# Antibody Fv replacements against an Actinomycetes transcriptional regulator

The target is a transcriptional regulator from Actinomycetes, possibly just one domain of it: MLLNLEQQTEGRGVGAVRLGVPVHSRRCVLRQQIGAFIEHRLGDPELTPAAIAEAHHISVRYLYQVFDTHQMTVAAWIRHCRLEHCHRDLADPRLRTRSIRAIASRWGFSDAAHFSRAFRAAYGMSPSDHRQLALGHG

The starting Fv, numbered sequentially along each chain: VH: QVQLVQSGAEVKKPGASVKVSCKASGYNFTVLGISWVRQAPGQGLEWMGWITPRYGTTNYAQKLQGRVTMTTDTSTSTAYMELRSLRSDDTAVYYCARASEDEFGGFALWGRGTLVTVSS VL: DIQMTQSPSSVSASVGDRVTITCRASQGIDDDLAWYQQKPGKAPKLLIYAASSLLSGVPSRFSGSGSGTDFTLTISSLQPEDFATYYCQQQGSSGYTFGGGTKVEIK

This is the structural model for those sequences.
Amino acid sequence: MLLNLEQQTEGRGVGAVRLGVPVHSRRCVLRQQIGAFIEHRLGDPELTPAAIAEAHHISVRYLYQVFDTHQMTVAAWIRHCRLEHCHRDLADPRLRTRSIRAIASRWGFSDAAHFSRAFRAAYGMSPSDHRQLALGHG
Amino acid sequence: QVQLVQSGAEVKKPGASVKVSCKASGYNFTVLGISWVRQAPGQGLEWMGWITPRYGTTNYAQKLQGRVTMTTDTSTSTAYMELRSLRSDDTAVYYCARASEDEFGGFALWGRGTLVTVSS
Amino acid sequence: DIQMTQSPSSVSASVGDRVTITCRASQGIDDDLAWYQQKPGKAPKLLIYAASSLLSGVPSRFSGSGSGTDFTLTISSLQPEDFATYYCQQQGSSGYTFGGGTKVEIK
């Protein structure tokens, strides 16, 4: 069901984008639709550039052409968004008892070692150290 | 092309400060942290600290606490490392470094280094 | 900070020799260990991450092993371009501590 809202939004967005709208404006609408699709599906470990392209009936090559607003690949953007959610959840006192594995899994990380390395590369410390600094010794 | 470009060599007197720049290009500067590593002549590598460009969060090596400040300017994709109260044993090559985008387990991308000479 | 003890500090070897370098962490770091090669006047070059994972483009004569506190870099058959200084680095805590280095020299 994760695709239905975005397809409905795409339909409504296409309805607002009339015939005669420049190609650049149509790409902008598509980019916004893809961004929303990604955000709603971050918890799905099968969210890949190929899956996104298939869901929008475009090639992977065209996906990268449309979705390049941050000087990074779509895969790297997905990973960035996932990490930001984990970073926020690890600092949330209401989630103090939730395991780091559970938080990572919620946001689509299936490999604990990969998550830990990616998190350290982005934030300079392990997920557990970040949680300890944010929440204190509990 | 993905690269880190550092500022040129510096000569300083004891007690002065130095600020080394590291300009990133070819990737999104805000999503990966930057580490600073120095190497005194004939010596090993010494990790100095890191900074997250997105949040400005820093973690400094304990030995350097109070003397080092790391900052970023996201509008120019540039990281800075400032070392204050320089001593002769701060003479070193100063590197900026970043993890690889794909592998993450180590620093795959390095600047060419900035020689800082501290002499009286 | 975690201390990294690297040995030996230097090795004299001939082309074709097997070279083994060890690194010991002061506390457990799982497999969060990287190996670097550095030649004079150059920035370090990443060879191995996660203790045993070879970075793309690095020759297969390089291998890493170990977990916990004890780690080894092996060069199975030393080549002329392998004469350099090698460093381990832990990435298991908020500090990224390097070992003292091992210089591999021509015998």
């Amino acid at each position: 069901m994760l695709l239905n809202l975005e397809q409905q939004t795409e339909g409504r967005g296409v309805g607002a984008v009339r015939l005669g709208v420049p190609v650049h404006s149509r790409r902008c609408v598509l980019r916004q639709q893809i961004g929303a699709f990604i955000e709603h599906r971050l918890g799905d470990p099968e969210l890949t550039p190929a899956a996104i392209a298939e869901a929008h009936h475009i090639s992977v090559r065209y996906l990268y052409q449309v979705f390049d607003t941050h000087q990074m690949t779509v895969a790297a953007w997905i990973r960035h968004c996932r990490l930001e959610h984990c970073h926020r959840d690890l600092a949330d006192p209401r989630l103090r008892t939730r395991s780091i594995r559970a938080i990572a899994s919620r946001w689509g990380f299936s490999d604990a070692a990969h998550f830990s390395r990616a998190f350290r590369a982005a934030y300079g410390m392990s997920p557990s150290d970040h949680r300890q600094l944010a929440l204190g010794h509990g | 092309q993905v690269q880190l470009v550092q500022s040129g060599a510096e000569v300083k007197k004891p007690g002065a400060s130095v600020k080394v720049s590291c300009k990133a290009s070819g990737y999104n500067f805000t999503v990966l942290g930057i580490s600073w590593v120095r190497q005194a002549p004939g010596q090993g590598l010494e990790w100095m600290g890191w900074i997250t460009p997105r949040y400005g969060t820093t973690n400094y090596a304990q030995k350097l606490q109070g003397r080092v400040t790391m900052t970023t300017d996201t509008s120019t994709s540039t990281a800075y490392m400032e070392l204050r109260s320089l001593r002769s044993d701060d003479t070193a090559v100063y590197y900026c470094a970043r993890a690889s985008e794909d592998e993450f387990g180590g620093f795959a991308l390095w600047g060419r280094g900035t020689l800082v000479t501290v002499s009286s | 900070d975690i201390q990294m003890t690297q040995s030996p500090s230097s090795v004299s070897a001939s082309v074709g020799d097997r070279v083994t370098i060890t690194c010991r962490a002061s506390q457990g770091i799982d497999d969060d260990l990287a190996w670097y090669q550095q030649k004079p006047g150059k920035a370090p070059k990443l060879l191995i991450y996660a203790a045993s994972s070879l970075l793309s483009g690095v020759p297969s004569r390089f291998s890493g092993s170990g977990s916990g506190t004890d780690f080894t870099l092996t060069i199975s058959s030393l080549q002329p371009e392998d004469f350099a200084t090698y460093y381990c680095q832990q990435q298991g805590s908020s500090g990224y501590t390097f070992g003292g280095g091992t210089k591999v020299e021509i015998k």

All structures and binding effects here are predicted by computation, and none has been measured in a lab.

## Trial 1: VH Y55L and VL Q91L

The starting Fv is the template. VH Y55, in CDR-H2, hydrogen-bonds to target E84 and packs against E84, H87 and Y123. VL Q91, in CDR-L3, hydrogen-bonds through its backbone to target R120.

The pair is predicted to be harmful and yields no reliable pose. Leucine at VH 55 lacks both ring and hydroxyl, a plausible cost, though VL Q91L may contribute.

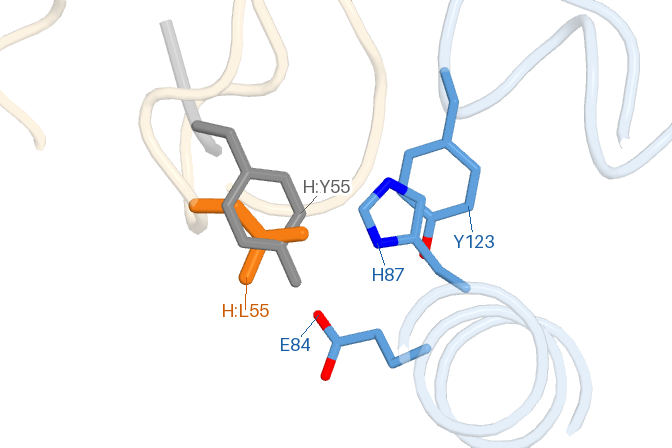
VH Y55L beside target E84, H87 and Y123, with the old side chain gray, the new one orange and target residues blue. Throughout, dashed lines are the polar contacts of just the one model drawn; some don't hold up in repeat predictions, and the text doesn't count them.

## Trial 2: VH N28R and VL Y49T

VH N28, in CDR-H1, hydrogen-bonds to the backbone of target H70 and rests against M72. VL Y49 is a framework residue without steady target contact.

This variant scores far below the template, and its placement is uncertain. Arginine may be too long to reproduce asparagine's bond to the target loop, or the framework replacement may act indirectly.

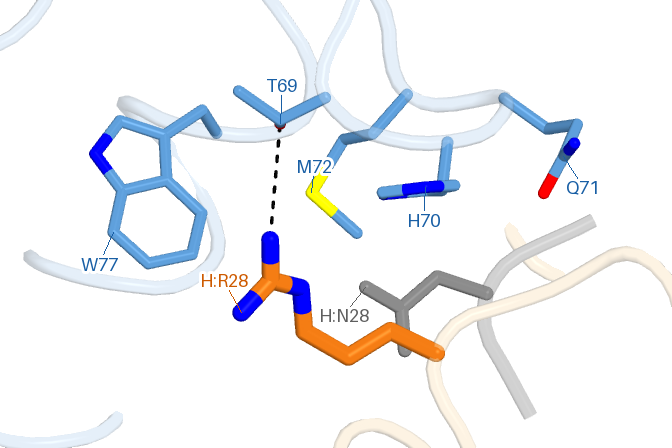
VH N28R with target T69, H70, Q71, M72 and W77.

## Trial 3: VH R54L and VH Y55S

These CDR-H2 neighbors share target E84, on a helix. VH R54 forms a salt bridge with it, while VH Y55 supplies its hydrogen bond and ring packing.

Replacing both is predicted to be very harmful, leaving no dependable pose. Leucine has no charge and serine has little reach, so E84 probably loses its polar partners.

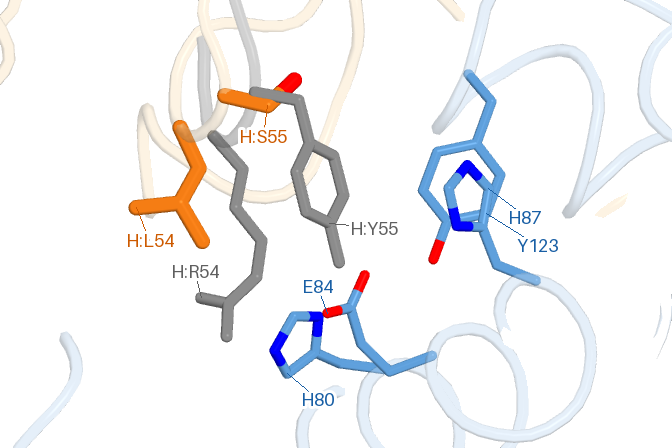
VH R54L and Y55S overlaid on the template's pose, with target H80, E84, H87 and Y123.

## Trial 4: VH T52D and VL Y49R

VH T52, in CDR-H2, only grazes target A122 and Y123. VL Y49 has no regular partner on the target.

The result scores far below the template and cannot be placed with confidence. Such sparse contacts explain little, although aspartate may be costly to bury beside the target's Y123 ring.

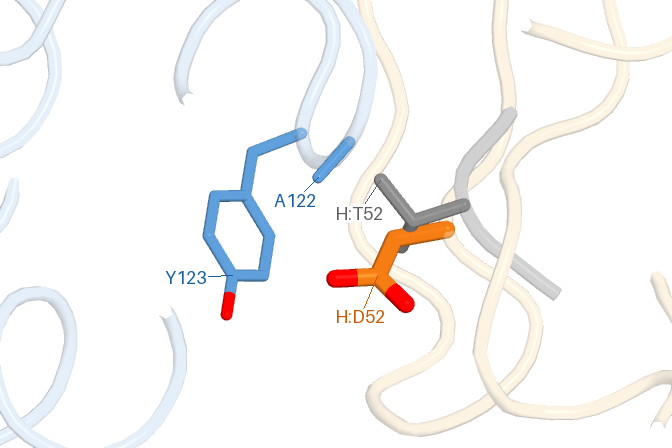
VH T52D next to target A122 and Y123.

## Trial 5: VH Y55S and VL Y96V

VH Y55 lies against target E84, H87 and Y123. VL Y96, in CDR-L3, hydrogen-bonds to the backbone of target R120 and G124.

Losing these tyrosines is predicted to be strongly harmful, and no clear binding mode emerges. Serine probably cannot reach E84, and valine has no side-chain hydrogen-bonding group, so either could be responsible.

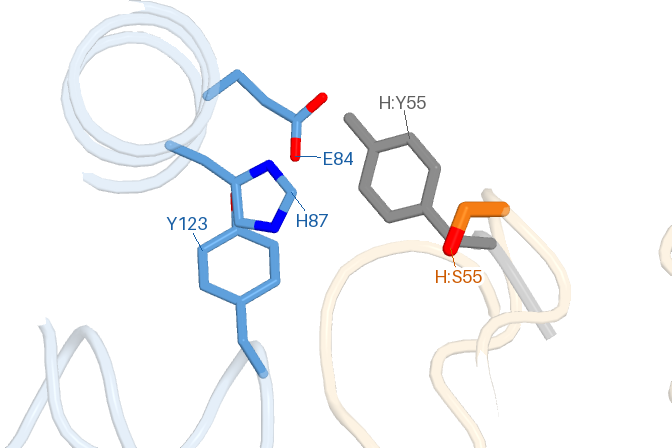
VH Y55S with target E84, H87 and Y123.

## Trial 6: VH L32D and VL S93K

VH L32, in CDR-H1, packs on target A121. VL S93, in CDR-L3, makes no lasting target contact.

The variant scores far below the template, without a trustworthy pose. An alanine methyl offers aspartate nothing in return for shedding water, which could explain the drop. The lysine's share is unknown.

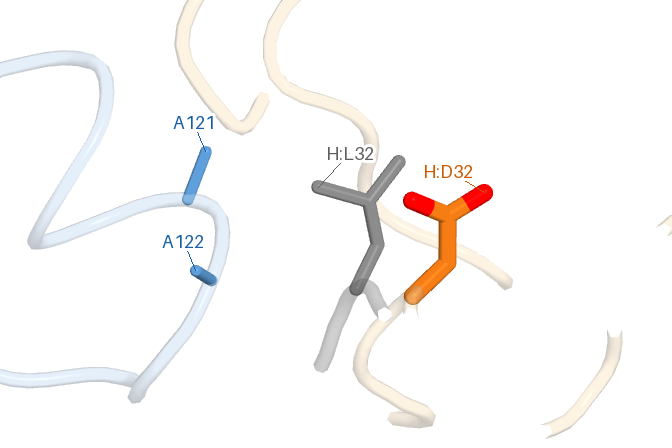
VH L32D near target A121 and A122.

## Trial 7: VH V31L and VH L32M

Within CDR-H1, VH V31 sits against target M72 and H80, and VH L32 against A121.

Although both replacements are conservative, they are predicted to be very harmful together, and the pose is unresolved. Both positions stay hydrophobic, so shape may matter here as much as greasiness.

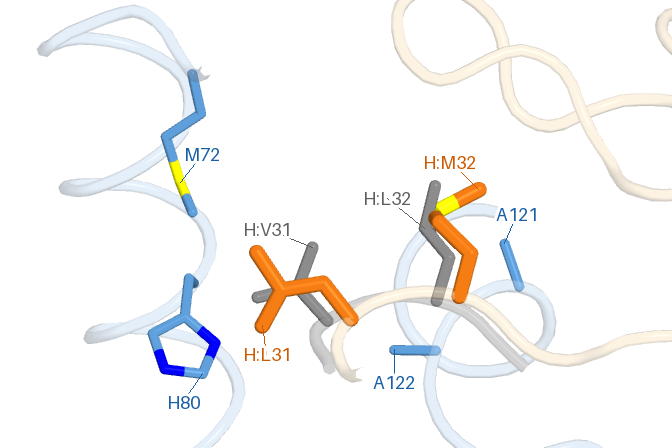
VH V31L and L32M with target M72, H80, A121 and A122.

## Trial 8: VH F104L and VH G105W

VH F104, in CDR-H3, nestles among target R79, H114, R117, A118 and A121, all helical residues. VH G105 just brushes R117.

This combination scores far below the template and has no convincing pose. Leucine loses the flat face that suits packing against arginine and histidine, while tryptophan may crowd the loop where glycine needs little room.

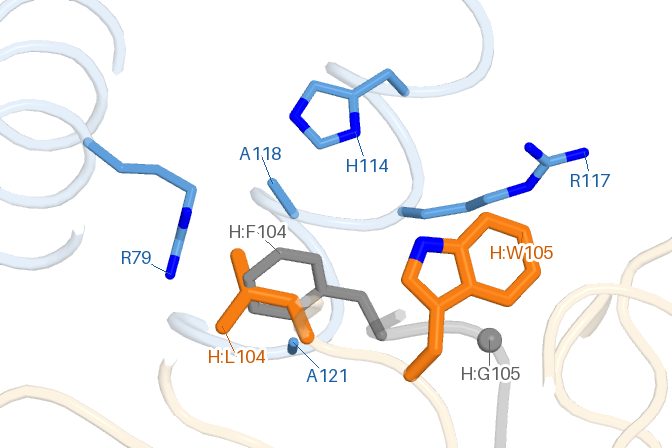
VH F104L and G105W among target R79, H114, R117, A118 and A121.

## Trial 9: VH F104E and VL Q91L

VH F104 occupies the patch between target R79 and R117, and the VL Q91 backbone bonds to target R120.

A large harmful effect is predicted, with no reliable placement. Glutamate might seem a match for the arginines, but the patch includes alanines and probably prefers a ring. VL Q91L, also present in trial 1, is again untested on its own.

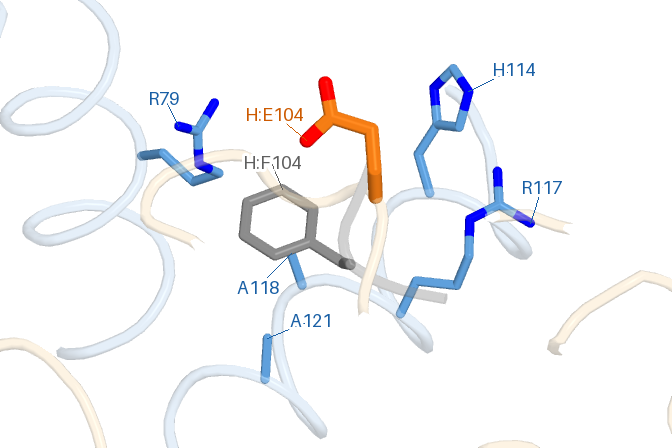
VH F104E with target R79, H114, R117, A118 and A121.

## Trial 10: VH Y55F and VH E101R

VH Y55 offers its hydroxyl to target E84. VH E101, in CDR-H3, makes a backbone hydrogen bond to target R79.

The pair scores far below the template, and the complex is poorly defined. Phenylalanine keeps the ring but cannot hydrogen-bond to E84, while arginine puts positive charge near R79. Either could account for the loss.

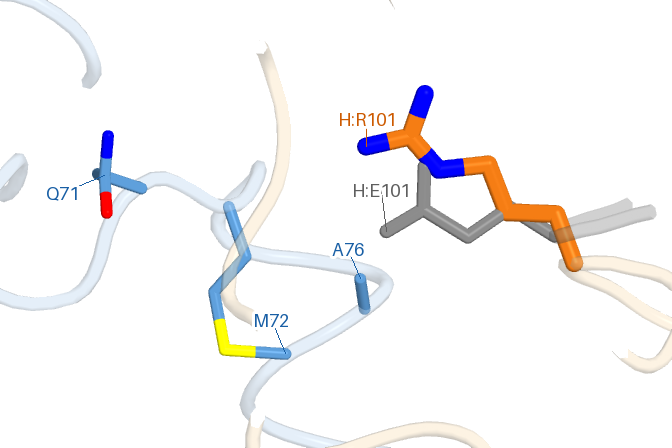
VH E101R overlaid on the template's pose, with target Q71, M72 and A76.

## Trial 11: VH E101D and VH A108G

Both positions are in CDR-H3. VH E101 has its backbone bond to target R79, and VH A108 has no steady target contact.

Together the replacements are predicted to be very helpful, and this variant becomes the template. Neither new residue touches the target consistently. Instead, VH E103 gains a hydrogen bond to target H114, plus a salt bridge and backbone hydrogen bond to R117. The shorter acid and flexible glycine may let the loop settle differently, though their effects cannot be separated.

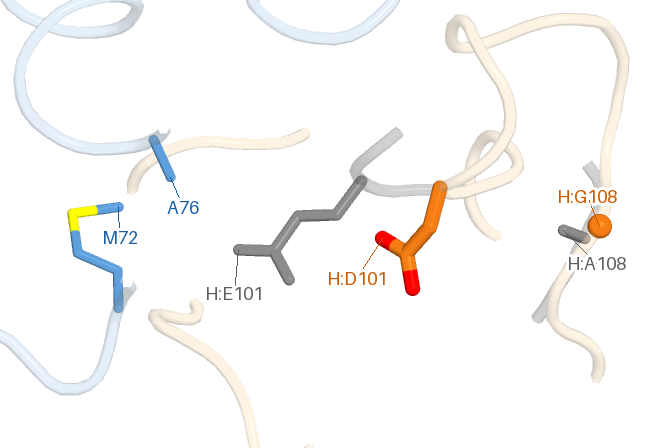
VH E101D and A108G with target M72 and A76.

## Trial 12: VH T52W and VL Y96E

In the current template, VH T52 packs on target Y123 and hydrogen-bonds to its backbone. VL Y96 now only skims target R120 and G124.

The variant scores far below the template, with no settled pose. Tryptophan may not fit where threonine does, which, together with T52D, suggests a preference for a small neutral residue. Glutamate at VL 96 could also be unwelcome.

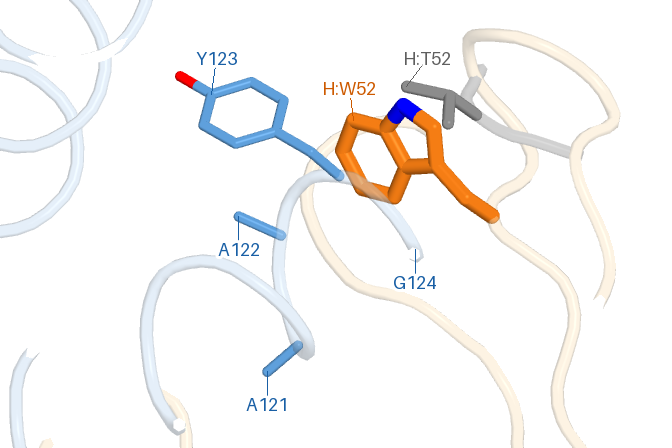
VH T52W beside target A121, A122, Y123 and G124.

## Trial 13: VH G33I and VH E103D

VH G33, in CDR-H1, makes a backbone-to-backbone hydrogen bond with target A121. VH E103 bonds to target H114 and R117.

This pair scores far above the template and takes its place. VH I33 keeps the backbone bond and adds packing on target A121, Y123 and G124, where a helix gives way to a loop. VH D103 only brushes R117, and VH F104 loses contact with A121. Isoleucine filling space left by glycine is a likely reason for the gain, but neither replacement is tested alone.

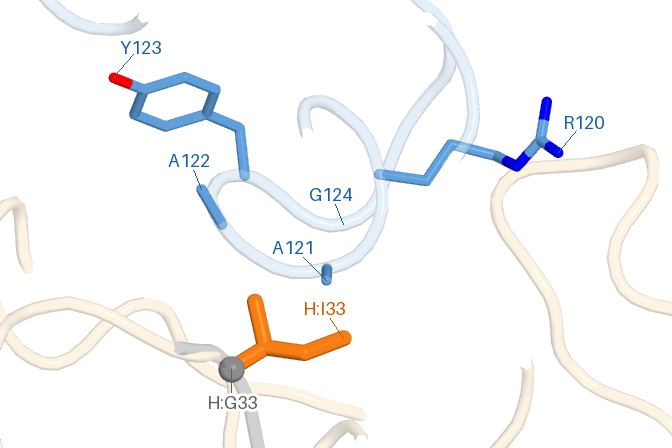
VH G33I with target R120, A121, A122, Y123 and G124.

## Trial 14: VH I33P and VL A50E

VH I33 provides both packing and the backbone bond to target A121. VL A50, in CDR-L2, lightly touches target R117.

The replacements are predicted to be highly harmful, and no credible pose remains. Proline lacks a backbone NH and restricts the loop, so it may disrupt the pairing with A121 that glycine and isoleucine both allow. Any attraction between the new glutamate and R117 does not rescue the variant.

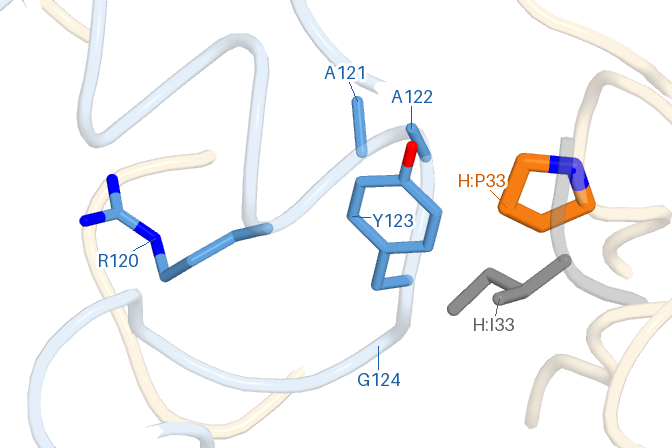
VH I33P with target R120, A121, A122, Y123 and G124.

## Trial 15: VH L32M and VH F104W

VH L32 rests on target A121, and VH F104 packs against target R79, H114, R117 and A118.

The variant scores below the template, which is retained. VH W104 keeps the phenylalanine's partners, but VH M32 only grazes target R79, A121 and A122. VH I33 and VH A99 also stop packing on A121. A looser fit around that alanine is the likely cost, and either replacement could cause it.

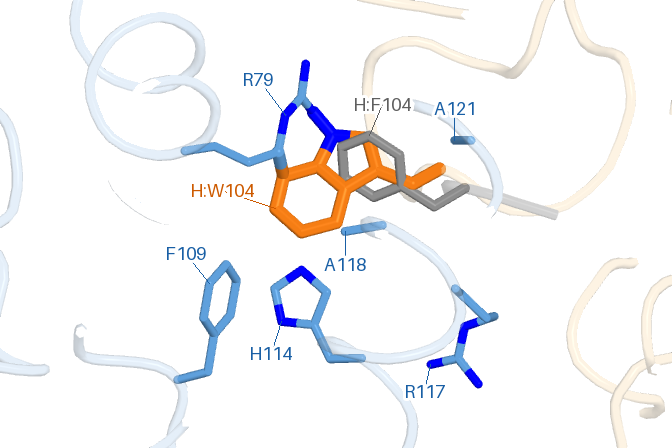
VH F104W among target R79, F109, H114, R117, A118 and A121.

## The final design

The best design comes from trial 13 and carries VH G33I, E101D, E103D and A108G. It scores far above the starting Fv and has a confidently predicted interface.

Its sequence is: VH: QVQLVQSGAEVKKPGASVKVSCKASGYNFTVLIISWVRQAPGQGLEWMGWITPRYGTTNYAQKLQGRVTMTTDTSTSTAYMELRSLRSDDTAVYYCARASDDDFGGFGLWGRGTLVTVSS VL: DIQMTQSPSSVSASVGDRVTITCRASQGIDDDLAWYQQKPGKAPKLLIYAASSLLSGVPSRFSGSGSGTDFTLTISSLQPEDFATYYCQQQGSSGYTFGGGTKVEIK

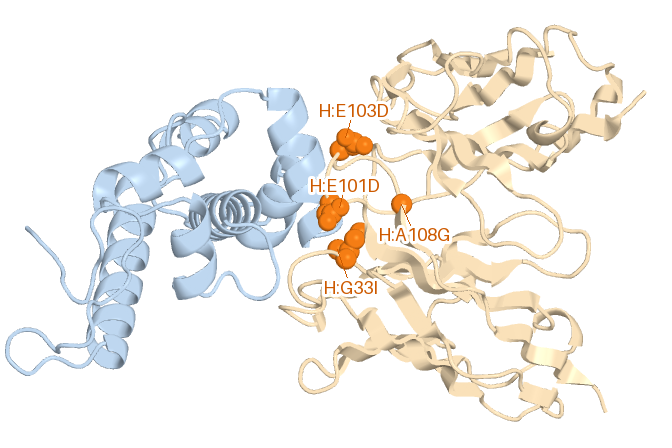
The final complex, with the target pale blue, the binder pale orange and side chains that differ from the start as orange spheres.

## What this target wants from a binder

The predictions favor close hydrophobic packing around target A121, supplied by VH L32, I33 and A99, with the backbone hydrogen bond from VH 33 intact. The adjoining target stretch from Y123 to M125 is covered by VH I33, W50 and the small T52, along with VL S94 and Y96.

Target E84 appears to want a positive charge and a long-reaching hydroxyl, from VH R54 and Y55. The patch of target R79, H114, R117 and A118 suits an aromatic ring, with phenylalanine at VH 104 in the best design. VH N28 and V31 hold the region around target M72, while VL D32 and the VL Q91 backbone engage target R120.

Within CDR-H3, the models favor VH D101 with G108, although neither makes steady contact. They disfavor variants with proline at VH 33, aspartate or methionine at VH 32, charge or bulk at VH 52, or loss of VH Y55 or F104. Since every trial pairs replacements, these preferences for individual positions remain inferences.